A surface that mixes acidic and hydrophobic side chains poses a double problem: a binder must cover the nonpolar groups without stripping the nearby carboxylates of water and leaving them unpaired. The target here, a lipoprotein or possibly one domain of it, presents such a site, built mostly from helices, and the binder is a nanobody. All structures and binding changes described are computational predictions, not experimental observations.

Target sequence: MKGKILLLLLLMAGCVNATPPSKLNTCAAWMETYQQFHPDDKDTSILLSDFEGELKRLDLFSVDQIENALDLPMMLTAADNSPQTKKDLMYCRGIAQDFVGVSK

Starting nanobody sequence: EVQLVESGGGLVQPGGSLTLSCAASGSISYIFKMAWYRQAPGKKRELVAEIAINGDTNYMDSVKGRFTISRDNAKNSVYLQMNSLRAEDTAVYYCAAAKIIRSRGGYDHWGQGTLVTVSS

Numbering is sequential along each chain and follows no antibody scheme. At the start, binder Y30 and F32 in CDR1, A52, I53 and N54 in CDR2, and framework N73 cover a largely nonpolar patch around target F37, L72, M75 and A79. CDR3 faces the acidic region, where its K99, R102 and R104 form salt bridges, while its I100 and I101 rest against the helices. Each design is built from, and compared with, the best design so far.

The first design, I100->R/R102->K, has lower predicted affinity than the start. Originally, I100 lies against target E32 and T33, and R102 pairs with both target D64 and E67. The variant has no reliable modelled pose, so its contacts are unknown, but extra positive charge may be a poor exchange for that fit.

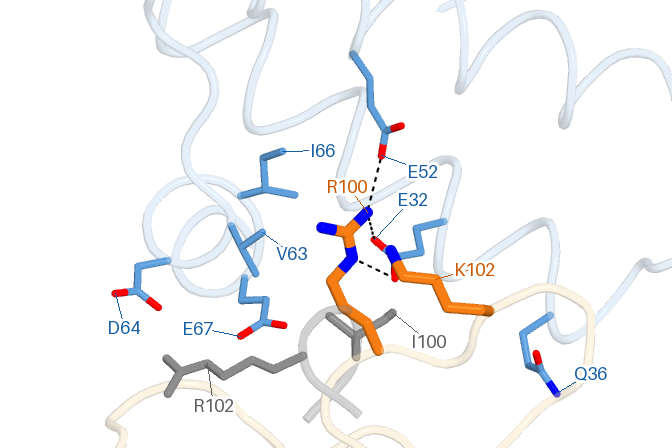
I100->R/R102->K near target E32, D64 and E67, with old side chains in gray, new ones in orange and target residues in blue. Each close-up shows one of several predicted models, with close polar atoms joined by dashes; the text counts only contacts that most of the models share.

With D56->G in CDR2, predicted binding is essentially unchanged. The aspartate only grazes target F37 and glycine makes no lasting contact, which suggests a peripheral position. The substitution is not retained.

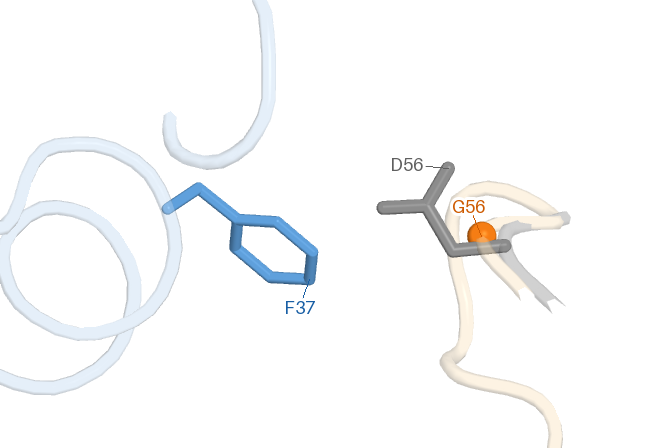
D56->G beside target F37.

For N54->W, the predicted effect is negative. N54 sits against target F37 and A79, and although an indole might seem suited to these nonpolar neighbours, the variant cannot be placed with confidence. The large ring may be hard to accommodate.

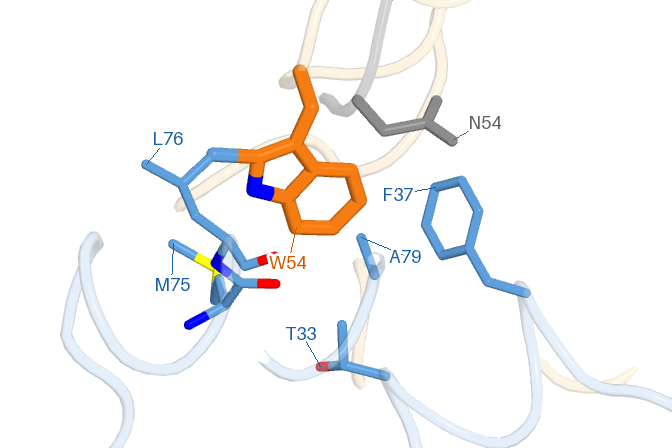
N54->W with target F37, M75, L76 and A79.

The pair F32->M/N54->S underperforms in silico. It removes the aromatic ring that meets target Q36 and F37 and shortens a second neighbour of F37. Poorer coverage of that residue is plausible, though no dependable pose supports the idea.

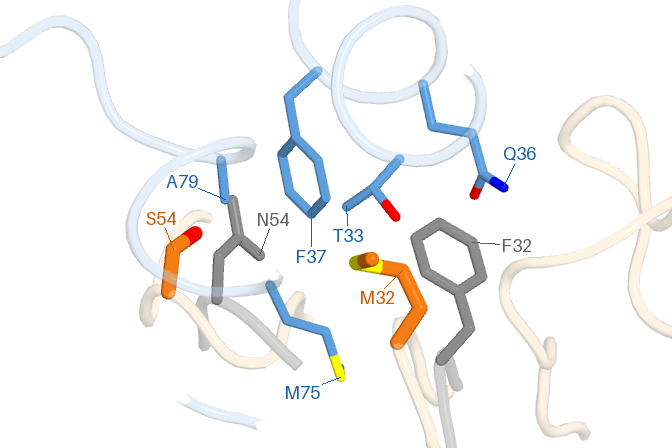
F32->M/N54->S around target Q36, F37 and A79.

With S29->G/Y30->V in CDR1, the modelled interaction gets much stronger, and this becomes the best design so far. Valine covers the same target residues as tyrosine, D71, L72 and M75, and glycine, like serine, only brushes target E67 and N68. The gains appear elsewhere: binder I53 reaches target L76, while K99 and S103 form hydrogen bonds to target N68 and Q36, respectively. A less bulky, more flexible CDR1 may let the other loops settle, although neither substitution can be credited alone.

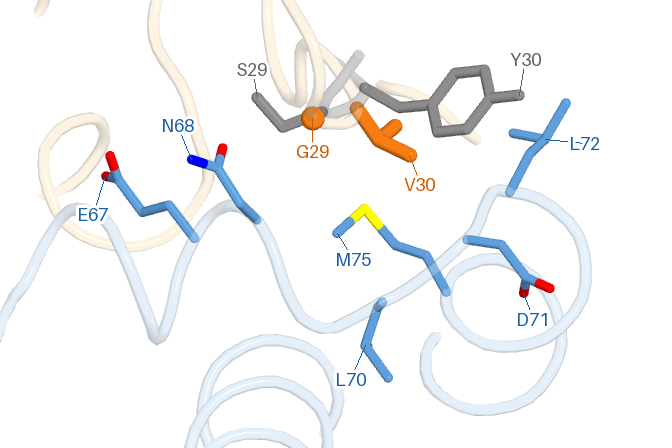
S29->G/Y30->V near target E67, N68, D71, L72 and M75.

On this new background, N54->I/D56->V makes predicted binding much weaker. Both original residues border target F37, D56 only marginally, and the position of the variant on the target is uncertain. Proximity to an aromatic ring does not appear to be reason enough to make this polar part of CDR2 hydrophobic.

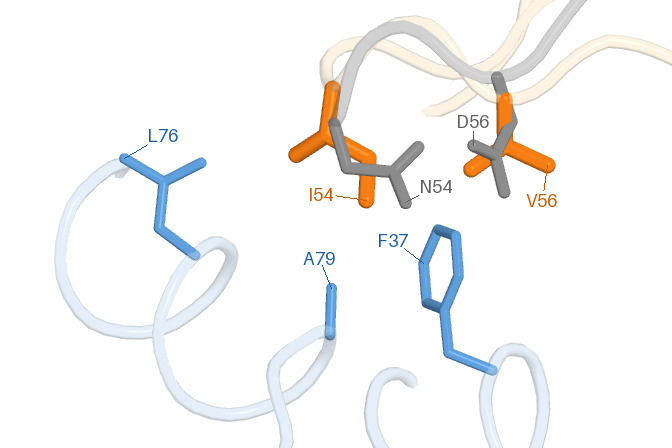
N54->I/D56->V with target F37, L76 and A79.

In CDR3, K99->R/R102->G lowers predicted affinity. Glycine keeps the backbone hydrogen bond to target E67 but gives up the arginine's contact with target V63 and its salt bridges to D64 and E67. Binder R99 picks up target D64 while losing the hydrogen bond to N68, and this relocated charge seems not to cover the losses.

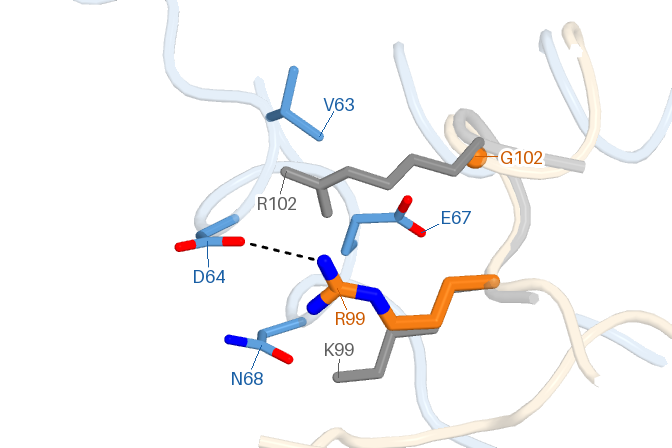
K99->R/R102->G facing target V63, D64, E67 and N68.

The predicted effect of V30->G/R102->H/S103->F is strongly negative. Without a side chain, position 30 no longer fits closely against target D71, L72 and M75. Histidine, shorter than arginine and mostly neutral, still meets target V63 but forms no salt bridge, and phenylalanine cannot supply serine's hydrogen bond to target Q36. Any of these losses could contribute.

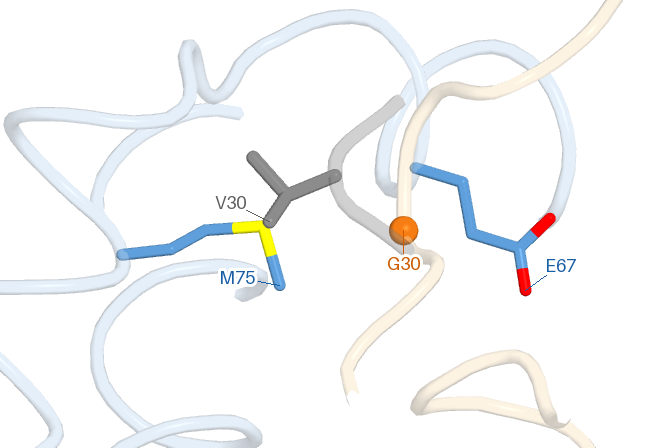
V30->G near target E67 and M75, with the old binder superposed on the new pose.

Combining I28->Q/N54->W/D56->Y gives a design that underperforms by a wide margin in silico. Q28 still lies on target N68, W54 keeps target F37 and adds M75, and Y56 finds no stable partner. Binder I100 and I101 gain contacts, but V30 loses target L72, F32 loses target Q36 and I53 loses target F37. The added bulk may shift the nanobody away from a better fit.

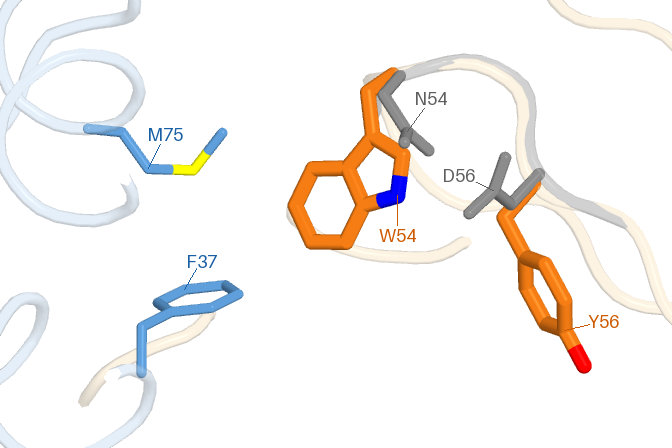
N54->W/D56->Y near target F37 and M75, with the old binder superposed on the new pose.

Predicted affinity is far lower with F32->V/K99->H/S103->N. Valine only skims target Q36 and F37, where phenylalanine sits closely, and the hydrogen bonds from positions 99 and 103 to target N68 and Q36 disappear. Binder V30 also loses target D71 and L72, suggesting that the interface loosens beyond the substituted sites.

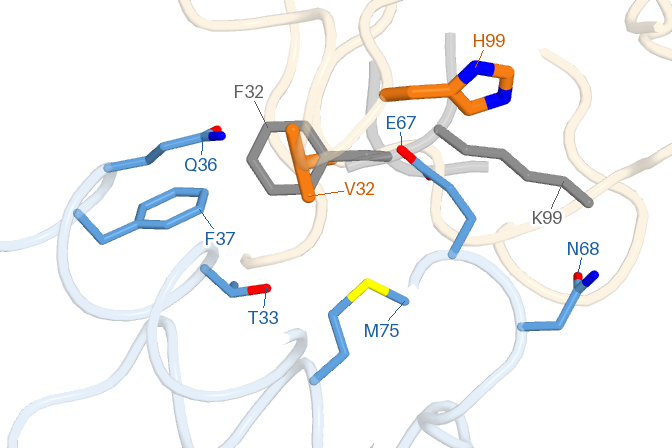
F32->V/K99->H with target Q36, F37, E67 and N68.

The modelled interaction gets much weaker with K99->N/S103->T/R104->M. The original residues make polar contacts with target N68, Q36 and E32, respectively, the last a salt bridge. No trustworthy pose emerges, but removing two positive charges opposite an acidic surface is a likely cost.

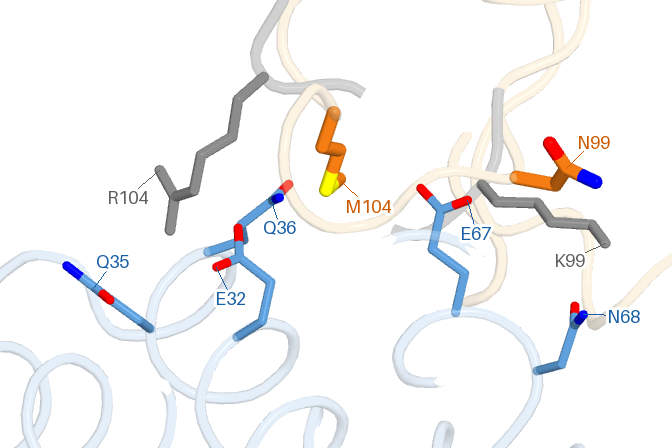
K99->N/R104->M near target E32, Q35, E67 and N68, with the variant superposed on the earlier design's pose.

On its own, G29->E has a negative predicted effect. Glycine lightly touches target E67 and N68, and glutamate just reaches N68, a difference that explains little. Repulsion from target E67 or reduced backbone freedom could be responsible.

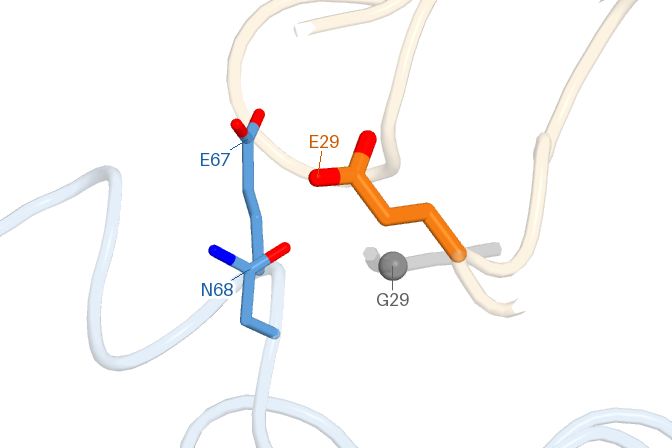
G29->E beside target E67 and N68.

For I28->Y/I100->R, predicted binding is far weaker. I28 rests on target N68, while I100 lies among target E32, T33, Q36, E67 and M75. The new contacts cannot be assigned reliably. Both designs containing R100 fare worse, hinting that a long, charged side chain fits poorly here, but neither isolates it.

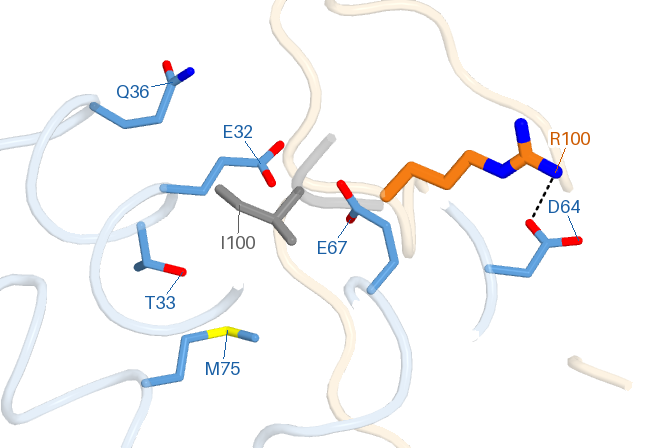
I100->R among target E32, T33, Q36, E67 and M75.

The CDR2 substitution I53->V outperforms the best design so far in silico and is carried forward. Isoleucine contacts target F37, L72, M75 and L76, whereas valine keeps only M75 and L76, and binder I100 no longer packs against target Q36. These losses do not explain the gain, although a smaller branched side chain might fit with less strain.

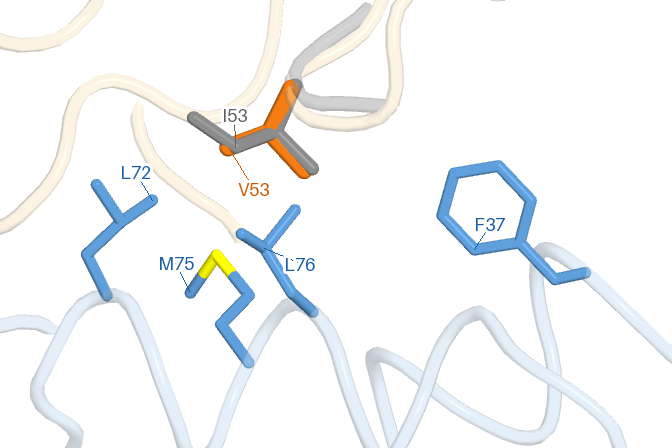
I53->V with target F37, L72, M75 and L76.

Predicted affinity is higher with D56->S/I100->V/I101->V, and all three substitutions are kept. S56 remains at the fringe of target F37, and V100 preserves the isoleucine's contacts, including the backbone hydrogen bond to target Q36. V101 gives up target E32 but retains V63, I66 and E67. With so little change in contacts the cause is unclear; reduced CDR3 bulk and removal of a negative charge near an acidic target are both candidates.

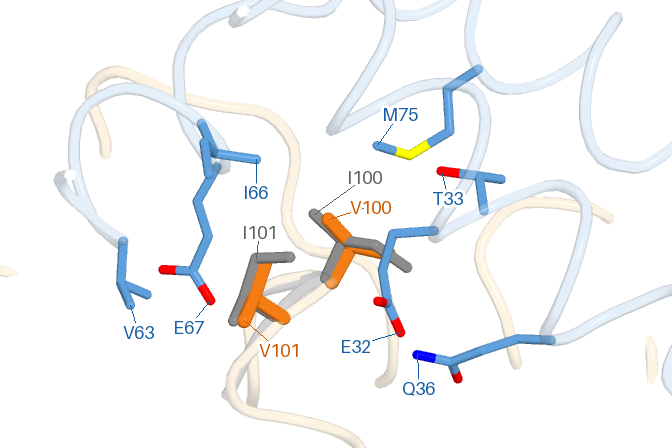
I100->V/I101->V among target E32, T33, Q36, V63, I66 and E67.

Introducing F32->D/N54->E/S103->P has a strongly negative predicted effect. F32 and N54 together cover target Q36, F37, M75 and A79, and S103 hydrogen-bonds to Q36. Although the variant's pose is unresolved, carboxylates would be costly to bury on this mostly nonpolar patch, and proline both removes a hydroxyl and constrains the loop.

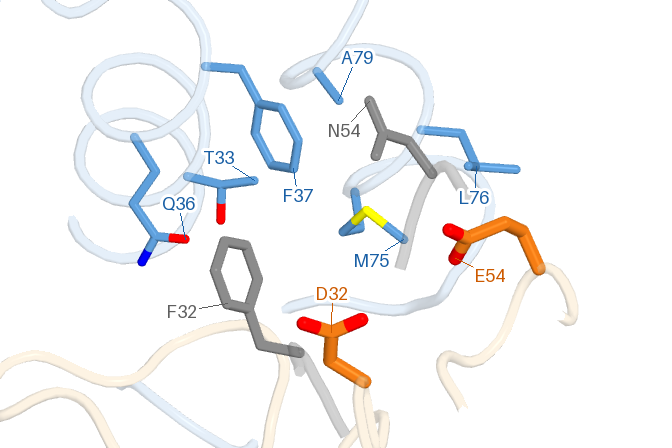
F32->D/N54->E near target Q36, F37, M75 and A79.

With N54->D/K99->R/R102->G, the modelled interaction gets far weaker. D54 keeps target F37 but loses A79, and G102 again forfeits target V63 and the salt bridges to D64 and E67. R99 preserves the lysine's contacts this time, yet binder I28 and G29 lose theirs with target N68. New bonds from V100 to target E67 and from R104 to target E52 apparently fail to compensate.

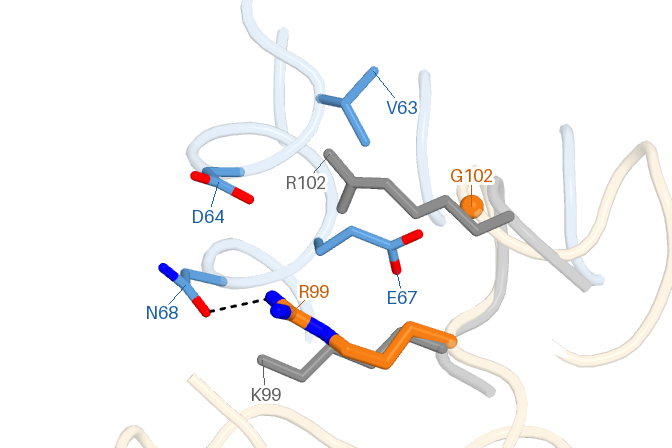
K99->R/R102->G with target V63, D64, E67 and N68.

Taken alone, K99->R underperforms in silico. Arginine gains salt bridges to target D64 and E67, but target N68 loses its hydrogen bonds with K99 and the G29 backbone, along with its contact with binder I28. The arrangement that lysine supports around N68 may therefore matter more than additional charge pairing.

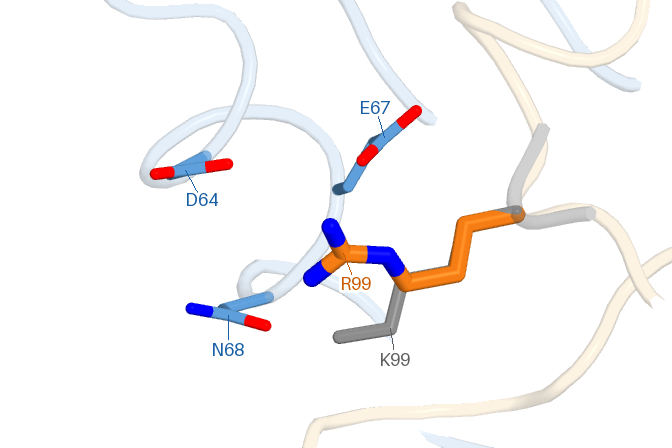
K99->R beside target D64, E67 and N68.

The best design overall carries S29->G/Y30->V/I53->V/D56->S/I100->V/I101->V. Its predicted binding is much stronger than that of the start, and its interface is modelled with confidence.

Final nanobody sequence: EVQLVESGGGLVQPGGSLTLSCAASGSIGVIFKMAWYRQAPGKKRELVAEIAVNGSTNYMDSVKGRFTISRDNAKNSVYLQMNSLRAEDTAVYYCAAAKVVRSRGGYDHWGQGTLVTVSS

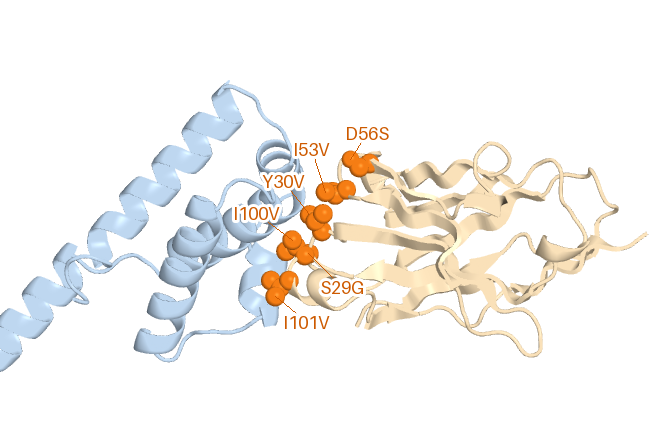
The whole final complex, with the target in pale blue, the binder in pale orange and side chains that differ from the start as orange spheres.

Against this target, the predictions favor compact hydrophobic side chains supported by well-placed polar ones. On the nonpolar patch, this means valine at binder positions 30 and 53 beside target M75, with F32 and the small, neutral N54 against target F37. Glycine at binder position 29 offers a backbone hydrogen bond to target N68. In CDR3, valines at 100 and 101 fit against the helices, K99 and S103 hydrogen-bond to target N68 and Q36, R102 pairs with target D64 and E67, and R104 pairs with target E32.

Single substitutions argue against glutamate at binder position 29, tryptophan at 54 and arginine at 99. Less directly, the combined designs disfavor losing the ring at 32, removing the side chain at 30, placing acids against the nonpolar patch, introducing arginine at 100, or giving up S103 and the basic residues of CDR3. Overall, the predictions favor modestly smaller hydrophobic residues that leave the polar network intact over added bulk.